# Fitting a two-helix minibinder to an Alistipes transposase

The surface this binder covers is made up of helices and neighboring loops, and it mixes hydrophobic side chains with charged ones. It belongs to an IS116/IS110/IS902 family transposase from Alistipes, of which the sequence here may be a single domain.

Target: MEMTRALRALAKADRFREPQRLIMSVPGFGQTTGMAFLSEICDITRFRNAEQLAAYIGMIPMCHSSGEKDGTGDITVRKHAVMRCNLIEAAWVAIRQDPAMNLFYTEQCKRMPKSKAIVKVARKLVNRLYFVLKHQTEYVNSVVS

The starting binder has 69 residues: DEDEAELELLEEIVEEAYELLRDLRAQVIEAIRSGSADAAEQLADYRRHLKRWNLLFKAYDEDKAARQQ

This is the structural model for those sequences.
């Protein structure tokens, strides 16, 4: 796991120390997953809004013209796949830990399949992740009254 | 429309997850065969991913079967 050791060393670097602490407050983001994400995006300020971050990751649904498939480099496609998979894993954690995410998931399940609903949770989690990093504030579970 | 685009996104993610798990499994097998010092960590990582992704795969298979009815 040479990559894991390298990612841990980067997490100790001064520029990543605070973003790493912040991202680990997000459900499903541990040390390895958090640093992998930060090393891919580098600097959250390069994204003007959460939608640009989601587009970069590939978590925005796109209407495609018939027959259009872009042949992007295999390395770029693989990096996005790992980020998407990590977000789905985080979404399953989020619906168990955050009452607001659980409520959102449950409401979506009333009108769509569970597999589609969990992807929508993952997309919502990207918005929360952007907010956490951009505004330098820890993830907070929503208060349920 | 947006519903079709969301289905395409879901299908891409499911396919990517299968491929990622296949690749991770192959890496674990090779680490065990070669006596790599981190083979146990790689196996634990693979099992964690598999458990979480099985939730998505099960939900997707059920949704797909229902849609074909």
């Amino acid at each position: 796991m040479e990559m894991t050791r390298a990612l841990r060393a980067l997490a100790k670097a001064d520029r990543f120390r605070e973003p790493q602490r912040l991202i680990m407050s997000v459900p499903g983001f541990g040390q390895t997953t958090g640093m992998a994400f930060l090393s891919e995006i580098c600097d959250i300020t390069r994204f003007r809004n959460a939608e640009q971050l989601a587009a970069y990751i590939g978590m925005i649904p796109m209407c495609h013209s018939s027959g259009e498939k872009d042949g992007t480099g295999d390395i770029t496609v693989r990096k996005h796949a790992v980020m998407r998979c990590n977000l789905i894993e985080a979404a399953w954690v989020a619906i168990r830990q955050d009452p607001a995410m659980n409520l959102f998931y449950t409401e979506q399940c009333k009108r769509m399949p569970k597999s589609k609903a969990i992807v929508k949770v993952a997309r919502k989690l990207v918005n929360r992740l952007y907010f956490v990093l951009k505004h330098q504030t820890e993830y907070v579970n929503s208060v349920v009254s | 429309d947006e519903d079709e685009a969301e289905l395409e996104l879901l299908e891409e993610i499911v396919e990517e997850a299968y491929e990622l798990l296949r690749d991770l499994r192959a890496q674990v097998i090779e680490a065990i065969r070669s006596g790599s010092a981190d083979a146990a960590e790689q196996l634990a990582d693979y099992r964690r991913h598999l458990k979480r992704w099985n939730l998505l795969f099960k939900a997707y298979d059920e949704d797909k079967a229902a849609r074909q009815q």

All structures and binding outcomes here come from a prediction model, and none is measured. Each mutant is made from, and compared with, the working design, meaning the best binder so far. The starting binder cannot be placed reliably on the target, so its contacts are unknown.

## The two binder helices

Mutant 1, L20->N/L56->E, puts a polar residue in place of a leucine in each helix. Its predicted binding is inferior to the working design's. Its placement is also uncertain, so no contact explains the loss.

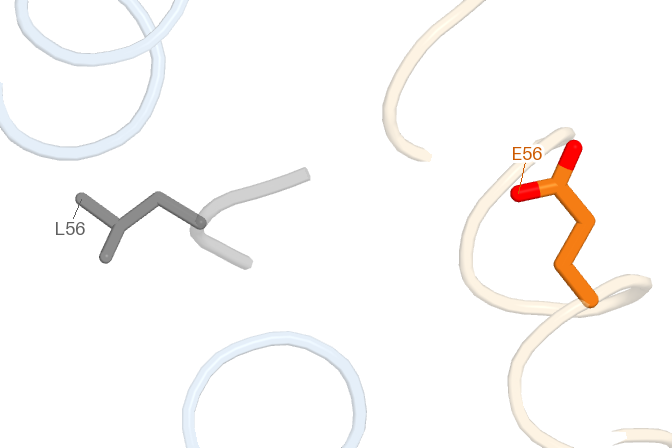
L56->E, with the old binder overlaid on the new pose and no target residue near enough to draw; close-ups show old side chains in gray, new ones in orange and target residues in blue. Each close-up shows one of several predicted models, with close polar atoms joined by dashes; a bond that most other predictions lack is treated as absent in the text.

Mutant 2 shortens the helix 2 leucine alone, with L56->A. This is predicted to reduce affinity. The pose stays unresolved, but the result suggests that hydrophobic bulk matters here.

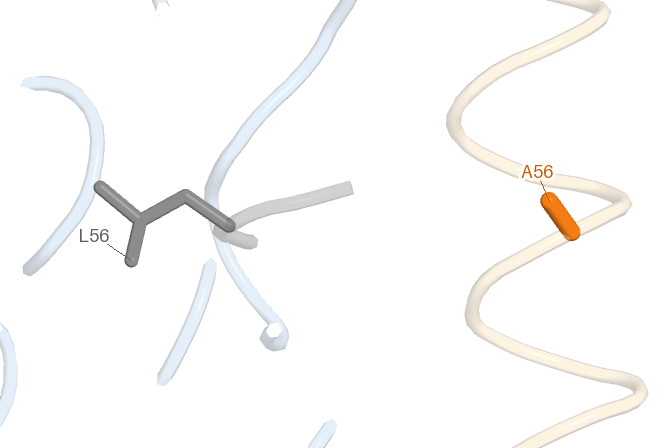
L56->A, with the old binder overlaid on the new pose and no target residue within drawing range.

Mutant 3 enlarges a helix 1 leucine, with L10->F. The modelled interaction persists at about the same strength. The ring rests against target S115, I118 and V119 without evident benefit, and the change is not kept.

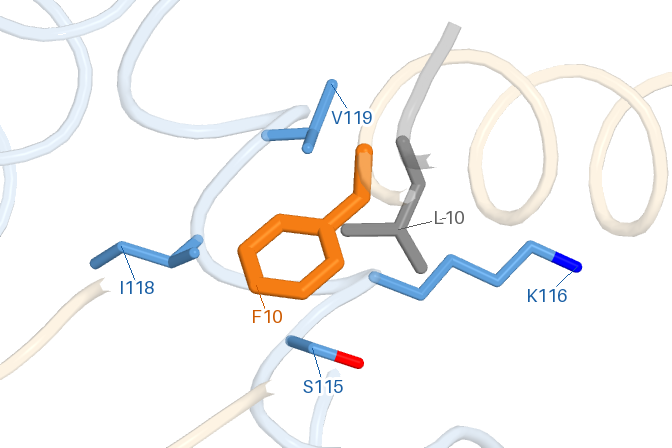
L10->F beside target S115, K116, I118 and V119.

Mutant 4 carries R52->Y/L56->T, both in helix 2. Predicted binding is roughly preserved. Y52 lies against target E89, W92 and V93, while T56 touches target I88 and hydrogen-bonds to W92. A gain at one position could mask a loss at the other, and the starting binder remains the working design.

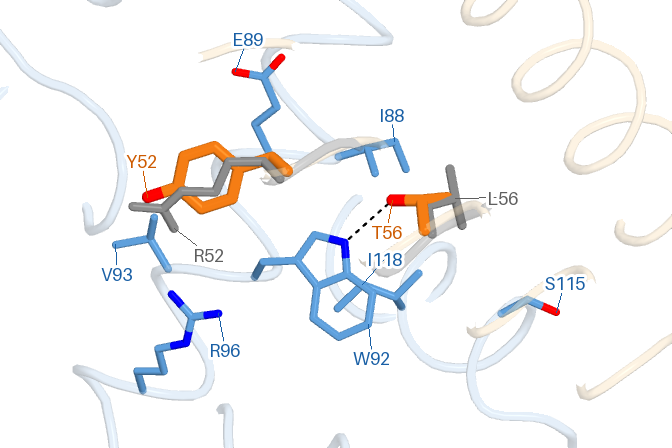
R52->Y/L56->T with target I88, E89, W92 and V93 among the neighbors.

Mutant 5, E8->L, removes a charge early in helix 1. It is expected to leave affinity essentially intact. No dependable pose emerges, and the change is set aside.

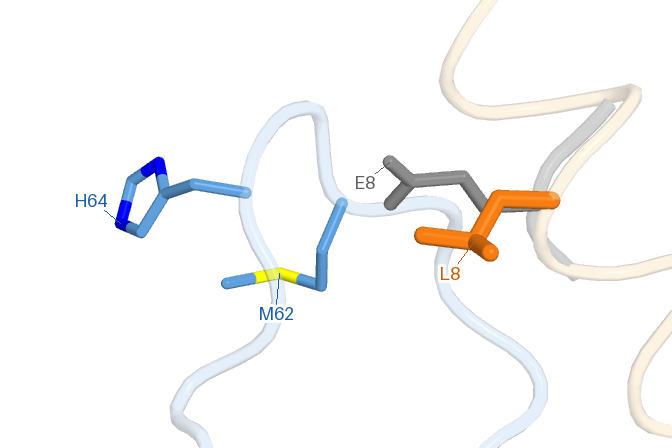
E8->L near target M62 and H64.

Mutant 6 gives helix 2 a long, positive side chain, with L56->K. The computed comparison comes out worse. Placement is again uncertain, but since both alanine and lysine fall short of leucine, this position seems to want a large nonpolar group.

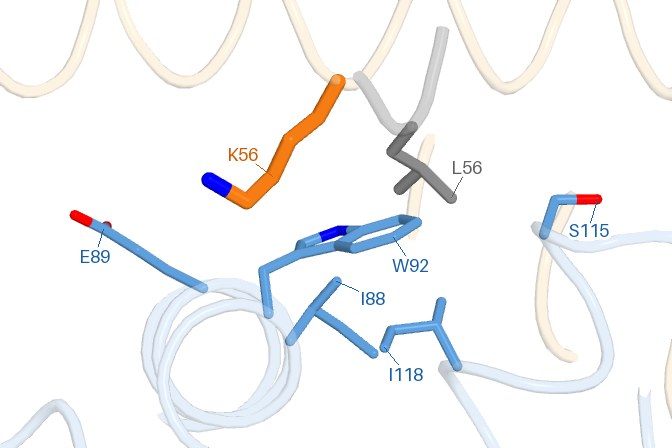
L56->K with target I88, E89, W92, S115 and I118.

Mutant 7 combines A17->G in helix 1 with L55->K in helix 2. Its predicted binding is far superior, and it becomes the working design. The binder now has a defined pose, with K55 against target W92 and G17 making no lasting contact. A lysine's methylene chain can cover an aromatic ring while its charge stays in water, which may help, but the two changes cannot be credited separately.

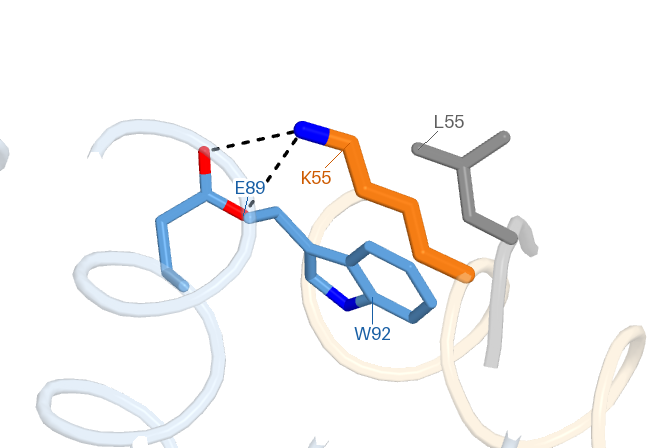
L55->K beside target E89 and W92.

## The target helix bearing R84 and E89

Mutant 8 is A5->S/E16->D/D45->F. In the working design, A5 touches target P61 and M62, E16 touches target H80 and A81 and forms a salt bridge with R84, and D45 is free of the target. The changes are predicted to reduce affinity sharply, and the pose becomes unreliable. Aspartate may be too short to hold the bridge, though either other change could contribute.

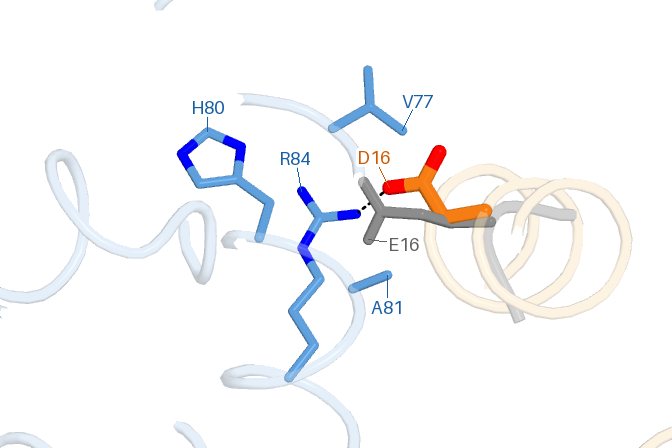
E16->D with target V77, H80, A81 and R84.

Mutant 9 is E12->M/R52->Y. Binder E12 forms a salt bridge with target R84, while R52 touches target C85 and E89 and hydrogen-bonds to N86. The modelled interaction strengthens, and this becomes the working design. M12 still lies along R84, and Y52 covers target E89, W92 and V93, with a backbone hydrogen bond to W92.

The pose also shifts. Binder L20, H49 and W53 gain contacts with target C85, E89 and I88, respectively, while D3 and L10 let go of target K116. Better nonpolar burial plausibly outweighs the lost salt bridges, although neither change is tested alone.

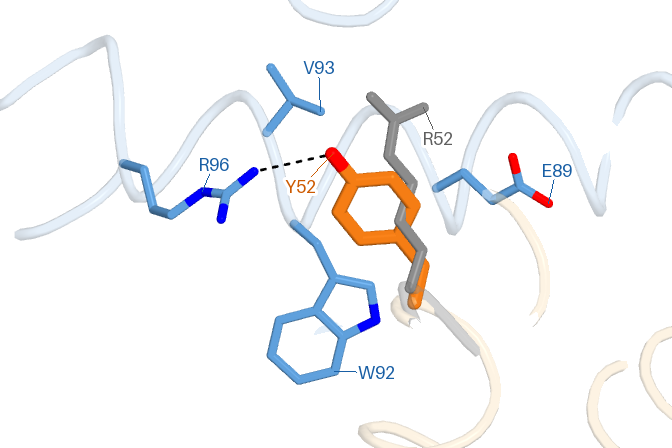
R52->Y with target E89, W92, V93 and R96, the old binder overlaid on the new pose.

Mutant 10 is E16->Y/D38->F. E16 touches target A81 and pairs with R84, whereas D38, in the binder's loop, has no regular target partner. Predicted binding is severely impaired, and the binder can no longer be placed with confidence. Loss of the salt bridge is a likely cause, though a phenylalanine in the loop may also be costly.

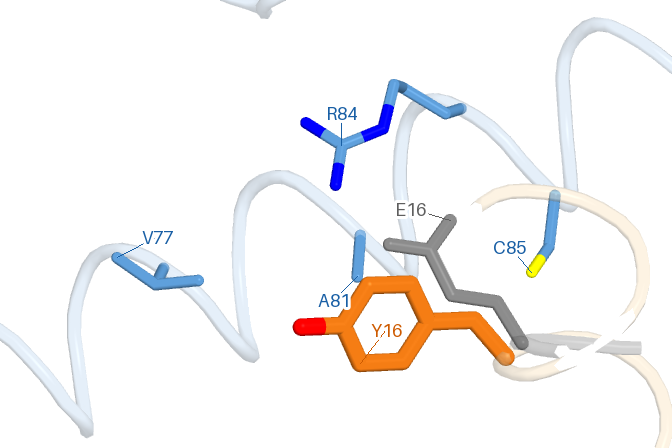
E16->Y with target V77, A81, R84 and C85.

Mutant 11 is E8->W/H49->E. E8 only grazes target H64, while H49 rests on target E89 and hydrogen-bonds to it. The pair is expected to lower affinity greatly. W8 reaches target M62, but E49 merely brushes target V82 and C85, and binder M12, E16 and L20 lose packing against that same helix. Repulsion between E49 and target E89 could explain this, as could the bulky tryptophan tilting the binder.

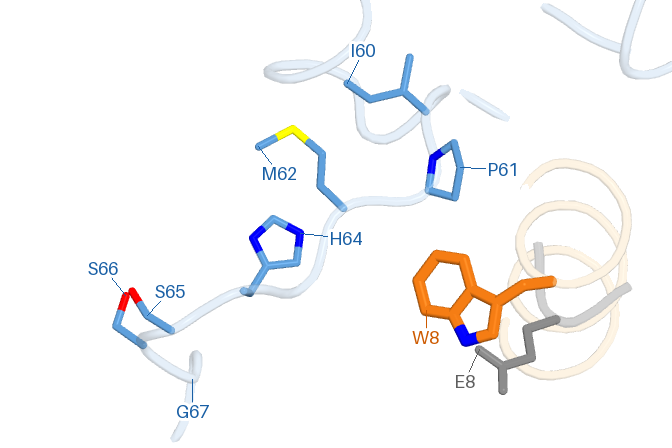
E8->W beside target I60, P61, M62 and H64.

## The target loop and the rim of the site

Mutant 12, L9->F, enlarges a helix 1 residue that touches target P61 and V119. The computed comparison comes out better, and the mutant becomes the working design. F9 keeps those partners and extends over target G58, M59 and I60. Binder I13 moves from target M59 and V119 to R84, and A5 leaves P61. This single change accounts for the gain, probably because a broad ring covers the nonpolar loop more fully than leucine does.

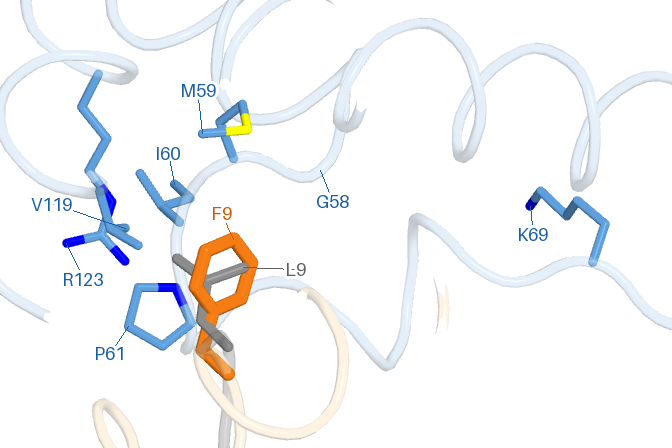
L9->F with target G58, M59, I60, P61 and V119.

Mutant 13, L24->E/Q27->R/N54->E, alters residues that have no persistent target contact. Its predicted binding is far inferior. Both glutamates stay off the target, but R27 comes up against target R78, and binder H49 loses its hydrogen bond to target E89. Repulsion between the arginines is a reasonable explanation, although the glutamates might also unsettle the binder itself.

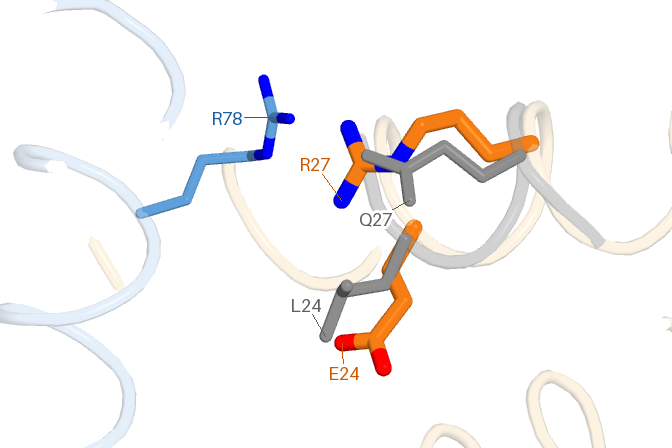
Q27->R/L24->E with target R78, the old binder overlaid on the new pose.

Mutant 14 is F9->L/A66->R. F9 spans the target loop and V119, and A66 lies away from the interface. The changes are predicted to reduce affinity. L9 retains only target P61, R66 finds no partner, and binder E6 loses a salt bridge to target R123. Given mutant 12, removing the ring is the likely cause.

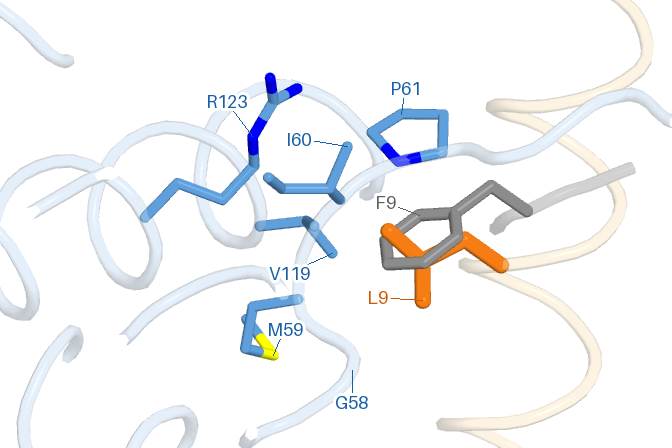
F9->L with target G58, M59, I60, P61 and V119.

Mutant 15 is E16->Q/Y60->M. E16 touches target A81 and pairs with R84, and Y60 makes glancing contact with target S115. The modelled interaction weakens. M60 is just as peripheral as the tyrosine, while Q16 keeps A81 and trades the salt bridge for a hydrogen bond to R84. Because glutamine is nearly the size of glutamate, the loss points to the charge, though Y60->M may share responsibility.

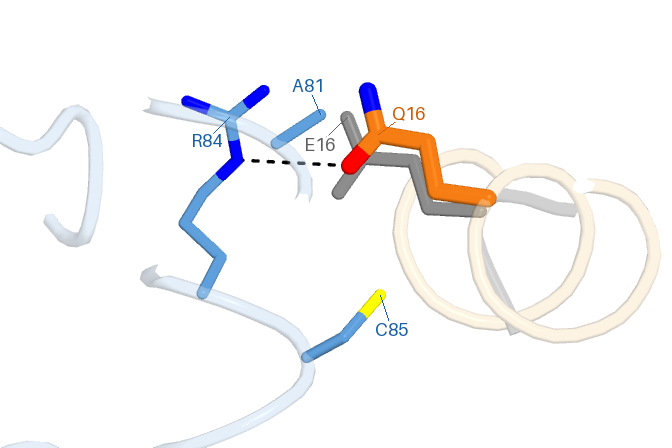
E16->Q with target A81, R84 and C85.

## The hydrophobic strip and its borders

Mutant 16 is I13->L/E16->K/L20->F, along one face of helix 1. I13 touches target R84 and I88, E16 bridges to R84, and L20 touches target C85. Predicted binding is greatly impaired. L13 exchanges target I88 for V119, F20 adds target V82, and K16 loses hold of the target. Reversing the charge opposite R84 probably matters: every mutant lacking E16 fares worse, though each also carries other changes.

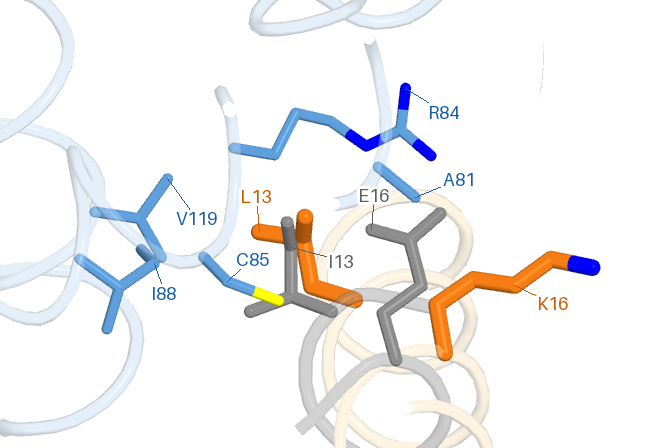
I13->L/E16->K with target A81, R84, C85, I88 and V119.

Mutant 17 is F9->L/L10->I, where F9 covers the target loop and L10 touches target S115. It is expected to lower affinity. L9 still reaches target M59, I60 and P61 but loses G58 and V119. I10 adds target K116, and binder E6 loses a salt bridge to target K120. Leucine again seems too small to replace the ring.

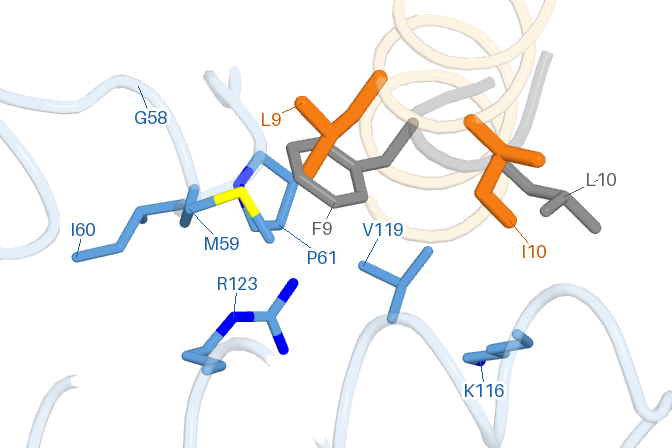
F9->L/L10->I with target G58, M59, I60, P61, K116 and V119.

Mutant 18, F9->R/L56->N, replaces the ring on the loop and a leucine that touches target S115. The computed comparison comes out much worse, and no trustworthy pose remains. Both changes bring polar groups to nonpolar surfaces, where shedding water is costly, so either could be responsible.

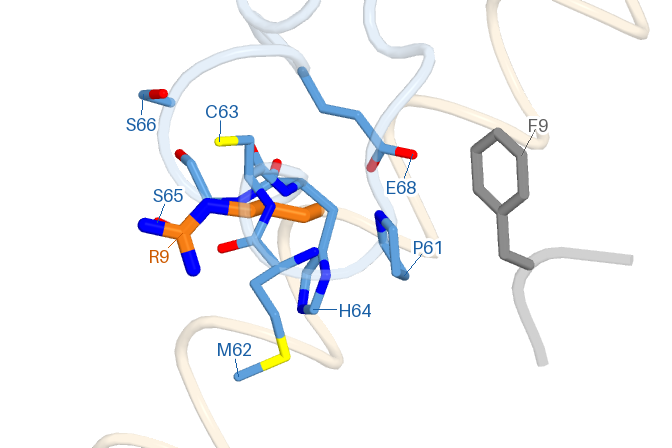
F9->R near target P61, M62, C63 and H64, the mutant overlaid on the earlier design's pose.

Mutant 19 is E6->M/Y18->H/L56->F. E6 touches target P61 and forms salt bridges with K120 and R123, Y18 is clear of the target, and L56 touches target S115. Its predicted binding is superior, and it becomes the working design. M6 lies against target P61, K116 and V119, H18 stays out of contact, and F9 slips off target G58. F56 reaches target I88, W92, S115, I118 and V119, spanning two helices. That fits the earlier signs that position 56 wants hydrophobic bulk, but the methionine may contribute too, and no change is isolated.

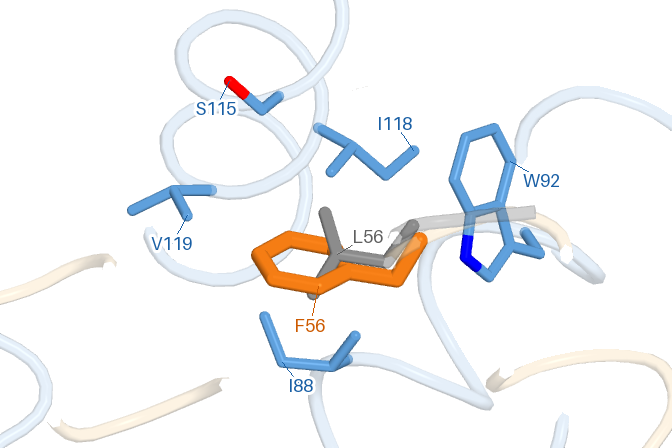
L56->F with target I88, W92, S115, I118 and V119.

## The whole interface

Mutant 19 is the best design overall, with a confidently modelled interface and far better predicted binding than the start. It carries E6->M/L9->F/E12->M/A17->G/Y18->H/R52->Y/L55->K/L56->F.

Final binder: DEDEAMLEFLEMIVEEGHELLRDLRAQVIEAIRSGSADAAEQLADYRRHLKYWNKFFKAYDEDKAARQQ

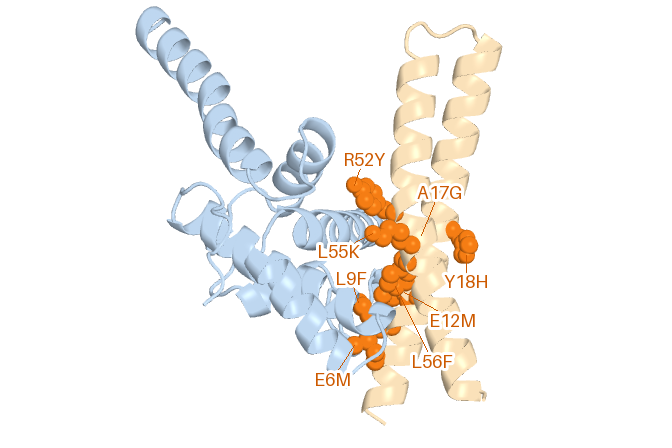
The final complex, with the target in pale blue, the binder in pale orange and side chains that differ from the start as orange spheres.

The predictions favor a binder that covers this target's nonpolar surface with large side chains. The clearest case is phenylalanine at binder position 9, over target M59, I60, P61 and V119. With less certainty, they favor phenylalanine at 56, among target I88, W92 and I118, and tyrosine at 52, against target W92 and V93. Binder M6, M12, I13, L20, W53 and K55 extend this packing.

At the borders, the predictions favor complementary polar groups: glutamate at binder position 16 for target R84, and histidine at 49 for target E89. The final model also pairs binder D23 with target R78. Salt bridges are not all equally valuable, since those of binder E6 and E12 disappear in mutants with better predicted binding. The things to avoid are a smaller or charged side chain at binder position 9 or 56, removal of E16, and like charges facing target R78, R84 or E89.